# Fitting a minibinder to a NifU N-terminal domain

An arginine sits on a helix near the start of this target, with aromatic and aliphatic side chains close by. The target is a bacterial NifU N-terminal domain-containing protein, from a family associated with iron-sulfur cluster assembly, and the binder is an 83-residue minibinder.

Target sequence: MDEAVIKYYRRLLREDFPNSGALDNPTIFVEAVGEKLINCGNTGNYMQLYLLVTDRRITDIKYLCACEPVANVAVEVLCSIVRGKTLDEAADLTVEPFYQSIESRDEKLRGKVLGLLELLKVGLTPYLTGVKKIS

Starting binder sequence: NKRAEKIFEFFEKIIEQFSGEFREFFRELLDEFEEEFDEFGDDEEVIEKLLEELIKLLVYFLFHKNGPNSEFIKEFKFILKFN

Backbone model:
């Protein structure tokens, strides 16, 4: 495992995983249970994203998960990157901001980030296509 | 540090219940802790902060990441109680 990912995990531990938690009455809620793309390998594995959206802008995002530590790093960075972004900006997010923030291109990190971005798109797509409305 | 050694031994027992990337990640993480304890073992302030971080990791395992069974929890409480 790239040392930069381990160092990032230790920083998150010291900060008490600042983006962890649920949000009440989320505008958008999406989850993966036993999802292959995230590879949260043990019984009860899950990833949940809670988004508050106002005027098509993500005003807050938090997560709950039980998964591998690299996925925990990826979702923490995701929350920090997309907070304040529009739905369109979040849907266009690539792996590059993650590589820059974490300072690593580790293949295991890449795999978790790509799976997490797909999960986010699943949650955003109904609102981008107008199938669902945000009040 | 006698307390740190017991915590490391306890962590080894926990991570042996896992395999693959999970086990490898936390082994590397624990190795970093051991190196820092060895390097800064004479600095009481640094050692205290390292111990606090290591205990945070164990708490996170036991209560947030579907940690080990009740026997591991009992062992952890014993380690805390005696130092």
């Amino acid at each position: 495992m790239d040392e930069a990912v381990i160092k990032y995990y230790r920083r998150l531990l010291r900060e008490d995983f600042p983006n962890s938690g649920a949000l009440d009455n989320p505008t958008i809620f999406v989850e993966a249970v036993g999802e292959k793309l995230i590879n949260c390998g043990n019984t009860g594995n899950y990833m949940q994203l809670y988004l508050l959206v106002t005027d098509r802008r993500i005003t807050d995002i938090k997560y709950l998960c039980a998964c591998e530590p690299v996925a925990n790093v990826a979702v923490e960075v995701l929350c920090s990157i997309v907070r304040g972004k529009t739905l369109d900006e979040a849907a266009d997010l690539t792996v590059e901001p993650f590589y820059q923030s974490i300072e690593s291109r580790d293949e295991k990190l890449r795999g978790k980030v790509l799976g997490l971005l797909e999960l986010l798109k699943v949650g955003l797509t109904p609102y981008l296509t107008g199938v669902k409305k945000i009040s | 540090n006698k307390r740190a050694e017991k915590i490391f031994e306890f962590f080894e027992k926990i991570i042996e219940q896992f395999s693959g990337e999970f086990r490898e990640f936390f082994r590397e993480l624990l190795d970093e802790f051991e190196e820092e304890f060895d390097e800064f073992g004479d600095d009481e302030e640094v050692i205290e902060k390292l111990l606090e971080e290591l205990i945070k990791l164990l708490v996170y395992f036991l209560f947030h990441k579907n940690g080990p069974n009740s026997e591991f929890i009992k062992e952890f409480k014993f380690i805390l109680k005696f130092n």

All structures and binding outcomes described here were computed, and none was measured. The arginine is the target's R10, and the binder faced it and the surrounding surface mainly with its second and third helices. In each round, a script made one or more swaps in the template, meaning the best design so far. Swaps always refer to binder residues.

## Round 1: E21M+H64D

The binder's E21 lay against target K108, close to the like charge of target E68, while H64 only grazed target C65. The sequence containing E21M+H64D was predicted to bind about as tightly as the template, which stayed in place.

M21 reached target M1, E68, V70 and K108, and D64 remained marginal. Trading a possible repulsion for nonpolar contact looks attractive, but this pair brought no net gain.

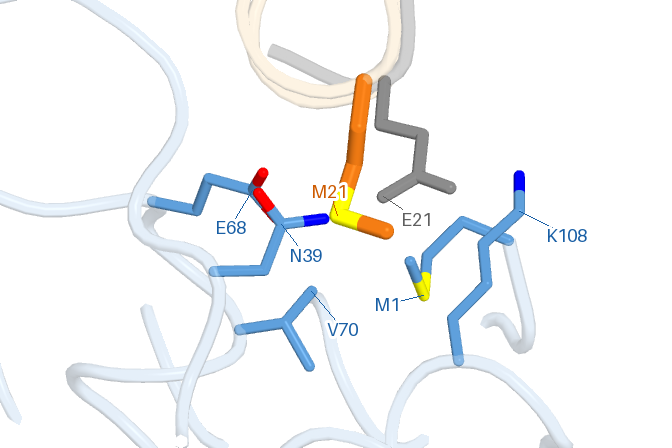
Binder swap E21M near target M1, E68, V70 and K108, with the old side chain gray, the new one orange and target residues blue. In every panel, a dashed line is a polar contact in that particular model; the text counts only contacts that most of the models share.

## Round 2: F26L+E53G

Binder F26 rested on target Y9 and P69, and E53 formed salt bridges with target R10 and R14. Once F26L+E53G was introduced, the predicted interaction weakened sharply, and the pair was dropped.

The variant could not be placed reliably on the target. Leucine offers less surface than phenylalanine, while glycine gives up the charge pairing and tends to destabilize helices. Either swap could have been responsible.

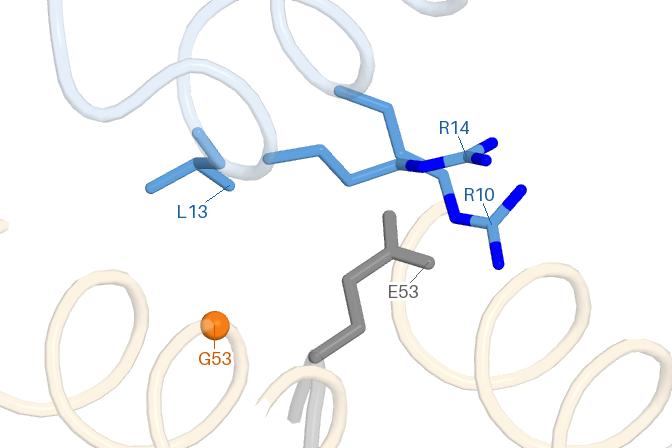
Binder swap E53G beside target R10, L13 and R14.

## Round 3: E53Y

Here E53Y was evaluated alone, replacing the glutamate that bridged target R10 and R14. The result was a looser predicted binder than the template and was set aside.

Y53 touched target R10 and L13 but formed neither salt bridge. A bulky ring was probably a poor substitute for a smaller polar group beside these arginines.

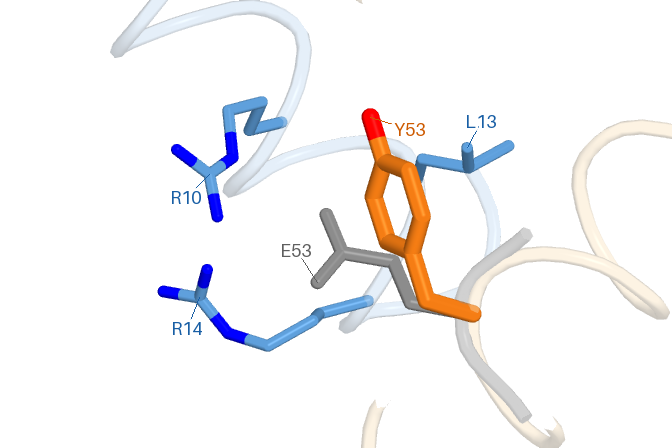
Binder swap E53Y with target R10, L13 and R14.

## Round 4: N66K

Binder N66 made only glancing contact with target T43. Grafting N66K onto the template left its predicted grip essentially unchanged, so asparagine stayed.

The lysine found no consistent partner, suggesting that this position lay outside the working interface.

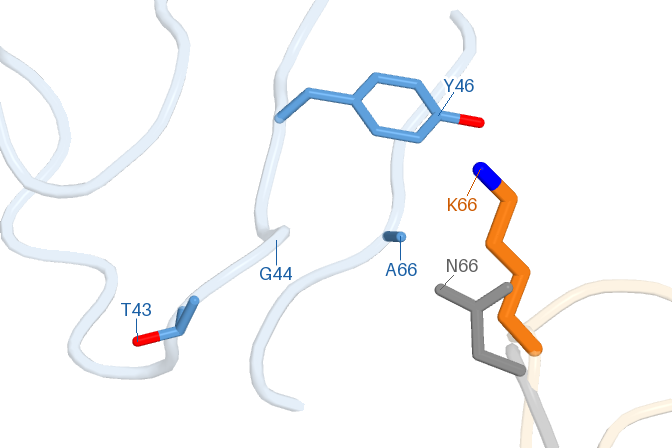
Binder swap N66K near target T43, G44, Y46 and A66.

## Round 5: K65R

Binder K65 just brushed target C67. The sequence containing K65R bound with about the same computed tightness and was not adopted.

R65 made a hydrogen bond to target N45. Such a bond at the rim of an interface may be worth little, because water can satisfy the same groups.

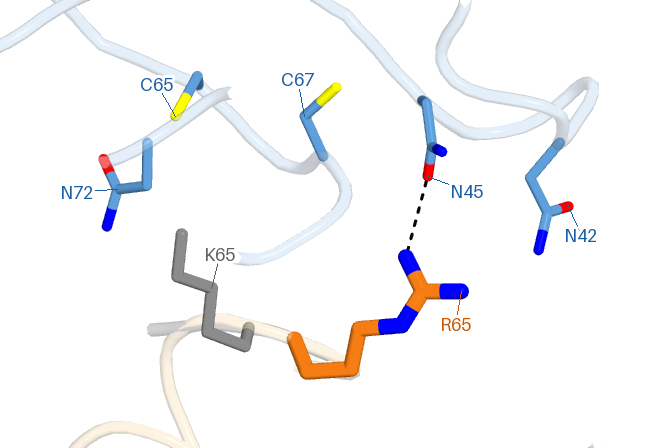
Binder swap K65R near target N42, N45, C65 and C67.

## Round 6: F22Y+E53R

Binder F22 leaned on target E68 and P69, and E53 paired with target R10 and R14. With F22Y+E53R introduced, the modelled interaction became much weaker, and the template was kept.

No trustworthy bound arrangement emerged. R53 would put a positive charge beside the target's arginines, and Y22 would add a hydroxyl that might be hard to accommodate. Repulsion is a plausible cause, but neither swap was tested alone.

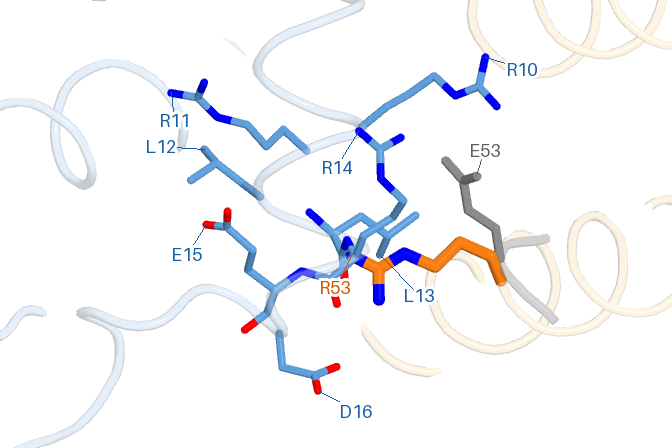
Binder swap E53R, overlaid on the earlier design's pose, near target R10, L13 and R14.

## Round 7: E21D+K56R

Binder E21 sat by target E68 and K108. K56 lay along target L13, formed a salt bridge with D16 and hydrogen-bonded to the backbone of R14. The E21D+K56R variant was expected to be about as tight a binder as the template and did not replace it.

D21 gained a salt bridge to target K108 while staying near E68. R56 kept the L13 contact but lost both polar links. Gain and loss may have cancelled, or both may have been small.

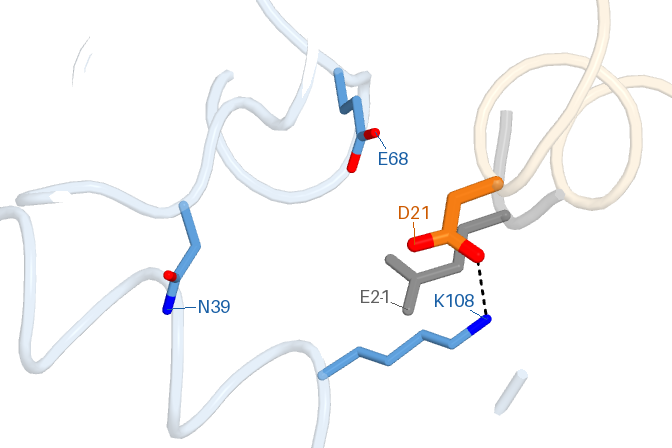
Binder swap E21D with target N39, E68 and K108.

## Round 8: E53Q

E53Q removed the charge from the side chain that paired with target R10 and R14. Grafting it onto the template left the predicted grip about the same, and glutamate was retained.

Q53 still lay against target R14, without salt bridges. Elsewhere, binder K56 and Y60 gained hydrogen bonds to the backbones of target L13 and C67, respectively, which may have compensated. Set beside the tyrosine result, this suggests that a polar side chain of glutamate's size mattered more than the charge itself.

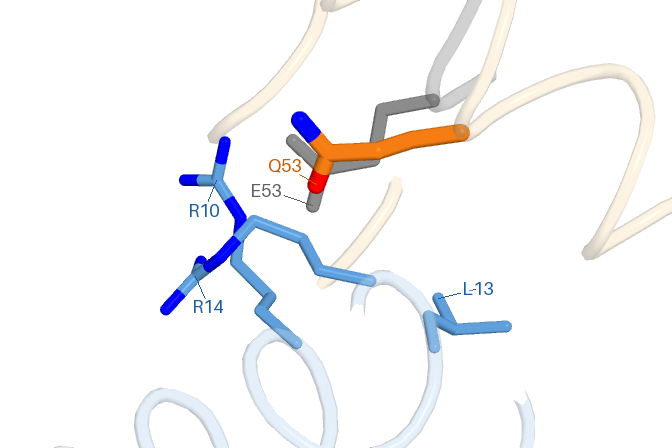
Binder swap E53Q beside target R10, L13 and R14.

## Round 9: E21Y

E21Y put a ring where glutamate had touched target K108 and approached E68. This sequence was predicted to bind about as tightly as the template and was not carried forward.

Y21 met target M1, V70 and K108, while binder E28 gained contact with target M1 and binder Y60 with target Y9. Variants with methionine, aspartate and tyrosine at position 21 had now all come out level, pointing to a permissive position.

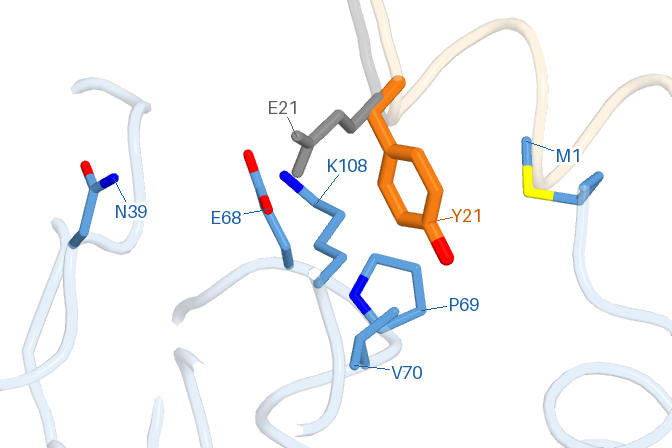
Binder swap E21Y near target M1, E68, V70 and K108.

## Round 10: F18N+L29V

Binder F18, in a loop, touched target N42, and L29 rested against target Y9 and R10. After F18N+L29V was introduced, the computed interaction persisted at about the same strength, leaving the template as it was.

N18 only skimmed target N42, and V29 kept R10 but lost Y9. The contacts given up were apparently dispensable.

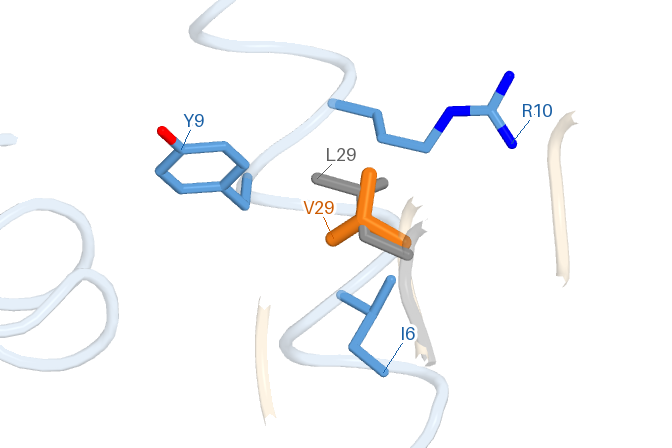
Binder swap L29V with target I6, Y9 and R10.

## Round 11: E28D+E32S

Binder E28 lay against target I6. E32 formed a salt bridge with target R10 but also sat near the negative charge of target E3. The E28D+E32S variant was a tighter predicted binder and became the new template.

D28 kept the I6 contact and added a hydrogen bond to the backbone of target M1. S32 hydrogen-bonded to R10, preserving a polar link without a like charge near E3. The new backbone bond, the relief of repulsion or both could explain the gain.

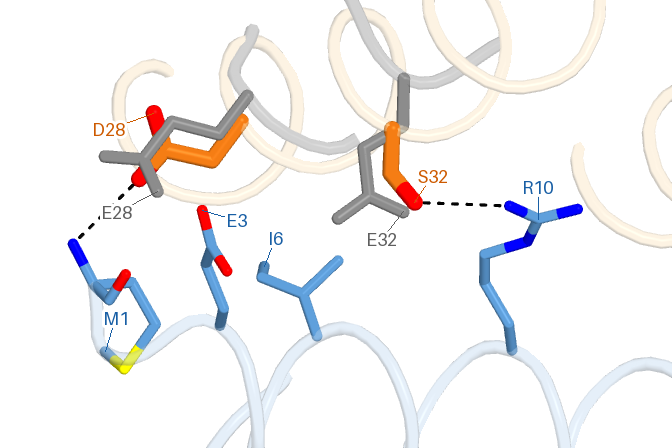
Binder swaps E28D and E32S near target M1, E3, I6 and R10.

## Round 12: F25K+F33S

Binder F25 covered a nonpolar patch formed by target M1, I6, Y9, P69 and V70, while F33 lay against target R10. Grafting F25K+F33S onto the template greatly loosened its predicted grip, and both swaps were discarded.

The variant had no dependable bound pose. Lysine would bring a charge into a greasy patch, and serine would remove most of the nonpolar surface beside R10. Both changes might also have disturbed the binder's own fold.

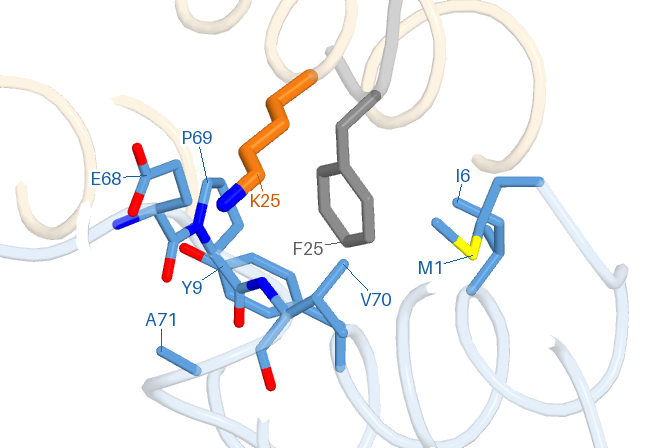
Binder swap F25K, overlaid on the earlier design's pose, near target M1, I6, Y9, P69 and V70.

## Round 13: L29V

L29V returned on its own, shortening the leucine that touched target Y9 and R10. The sequence bound with roughly unchanged predicted tightness, so leucine remained.

This time V29 contacted target I6. Binder Y60 gained contact with target F17, while binder F22 lost target C67 and E68. Together with round 10, this suggests that either aliphatic side chain could serve here.

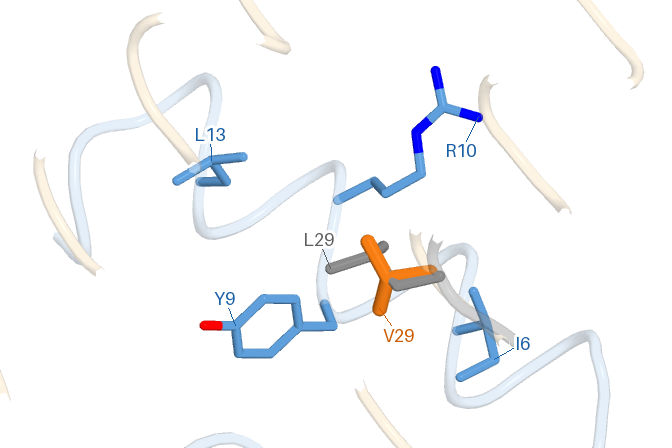
Binder swap L29V among target I6, Y9, R10 and L13.

## Round 14: K56F

Binder K56 lay against target L13 and D16, with a salt bridge to D16 and a hydrogen bond to the R14 backbone. Once K56F was introduced, the predicted interaction weakened greatly, and the swap was rejected.

F56 still touched L13 and D16 but could make neither polar link. Arginine had also lost those links in round 7, in a variant that held level, so their loss may not be the whole explanation. Perhaps this spot needed a flexible, positive side chain near D16 and could not accept a rigid nonpolar ring.

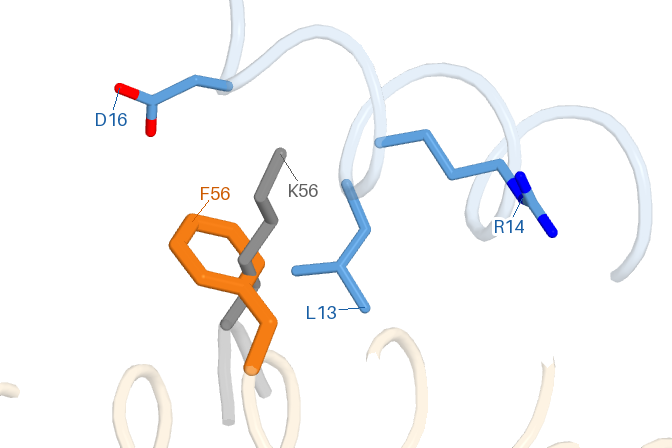
Binder swap K56F beside target L13, R14 and D16.

## Round 15: E24D+F25V

Binder E24 formed a salt bridge with target K108, and F25 spanned target M1, I6, Y9, P69 and V70. The E24D+F25V variant was modelled as a looser binder than the template and was not kept.

D24 had no lasting partner, and V25 reached only M1 and P69. The binder shifted, gaining some contacts, but its F22, D28 and L29 lost their contacts with target P69, I6 and R10, respectively. Valine was probably too small for the patch, although the lost salt bridge may have contributed.

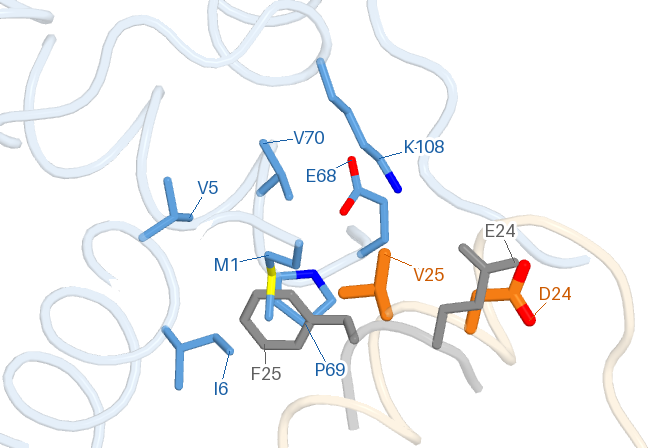
Binder swaps E24D and F25V near target M1, I6, P69, V70 and K108.

## Round 16: F33I

Binder F33 rested against target R10. Grafting F33I onto the template improved its predicted grip, and this variant became the template.

I33 touched the same arginine, so the contacts do not explain the gain. An aliphatic side chain may simply have fitted better there. Because the swap came alone, it did show that an aromatic ring was unnecessary at this position.

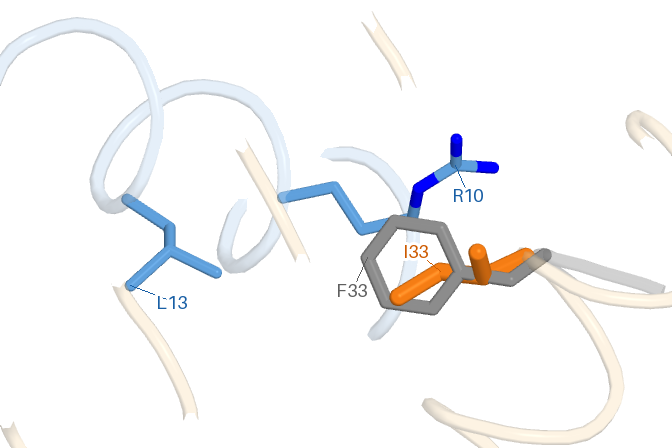
Binder swap F33I with target R10 and L13.

## Round 17: E48Q+Y60Q

Binder E48 had no regular contact with the target, and Y60 by now only grazed target Y9 and C67. The sequence containing E48Q+Y60Q was predicted to bind more tightly and took over as the template.

Q60 settled against target F17, while Q48 stayed clear of the target. The F17 contact may have helped, but tyrosine had made it too in earlier models, and an indirect effect of removing the charge at position 48 cannot be excluded.

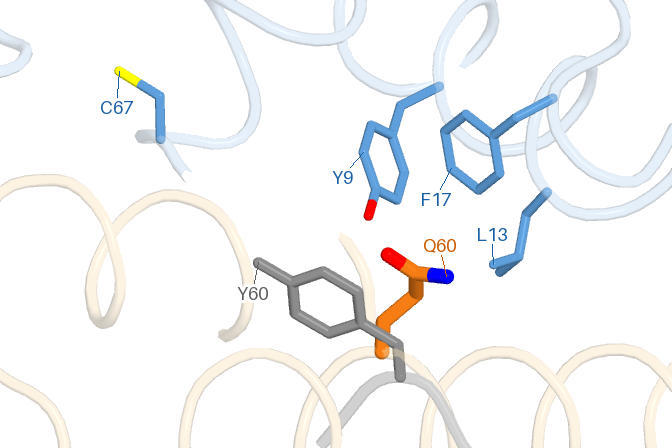
Binder swap Y60Q near target Y9, L13, F17 and C67.

## The best design

The best design carried E28D+E32S+F33I+E48Q+Y60Q. It was predicted to bind far better than the starting design, with a confidently modelled interface.

Final binder sequence: NKRAEKIFEFFEKIIEQFSGEFREFFRDLLDSIEEEFDEFGDDEEVIQKLLEELIKLLVQFLFHKNGPNSEFIKEFKFILKFN

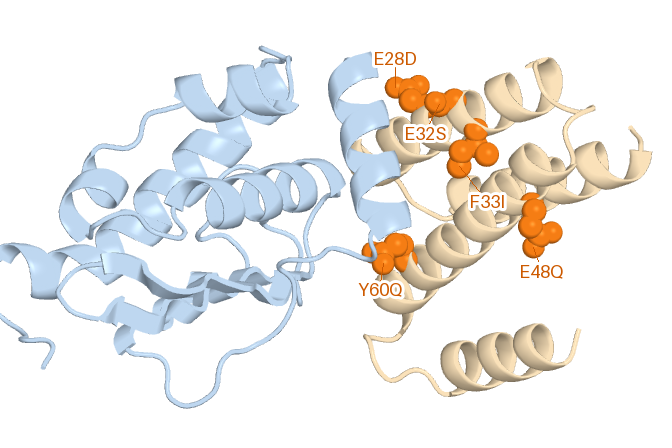
The whole final complex, with the target pale blue, the binder pale orange and side chains that differ from the start as orange spheres.

## What this target wants from a binder

The predictions favor a large aromatic side chain at binder position 25, covering target M1, I6, Y9, P69 and V70, supported by F22 and F26 around target P69. Every variant that altered one of these rings lost predicted affinity, although each also carried a second swap.

Around target R10, they favor a mixture of nonpolar and polar partners: leucine or valine at binder position 29, isoleucine at 33, serine at 32 together with aspartate at 28, and glutamate or glutamine at 53. Binder E36 also paired with R10 but was never varied. Position 56 appears to need a flexible, positive side chain near target D16. Glutamine at 60, against target F17, was favored in combination with Q48, and E24 is worth keeping for its salt bridge to target K108.

The models argue against aromatic rings at binder positions 53 and 56 and, less conclusively, against glycine or arginine at 53 and a small or charged residue at 25. Changes at positions 18, 21 and 64 to 66 made little difference to predicted binding, even when they added contacts.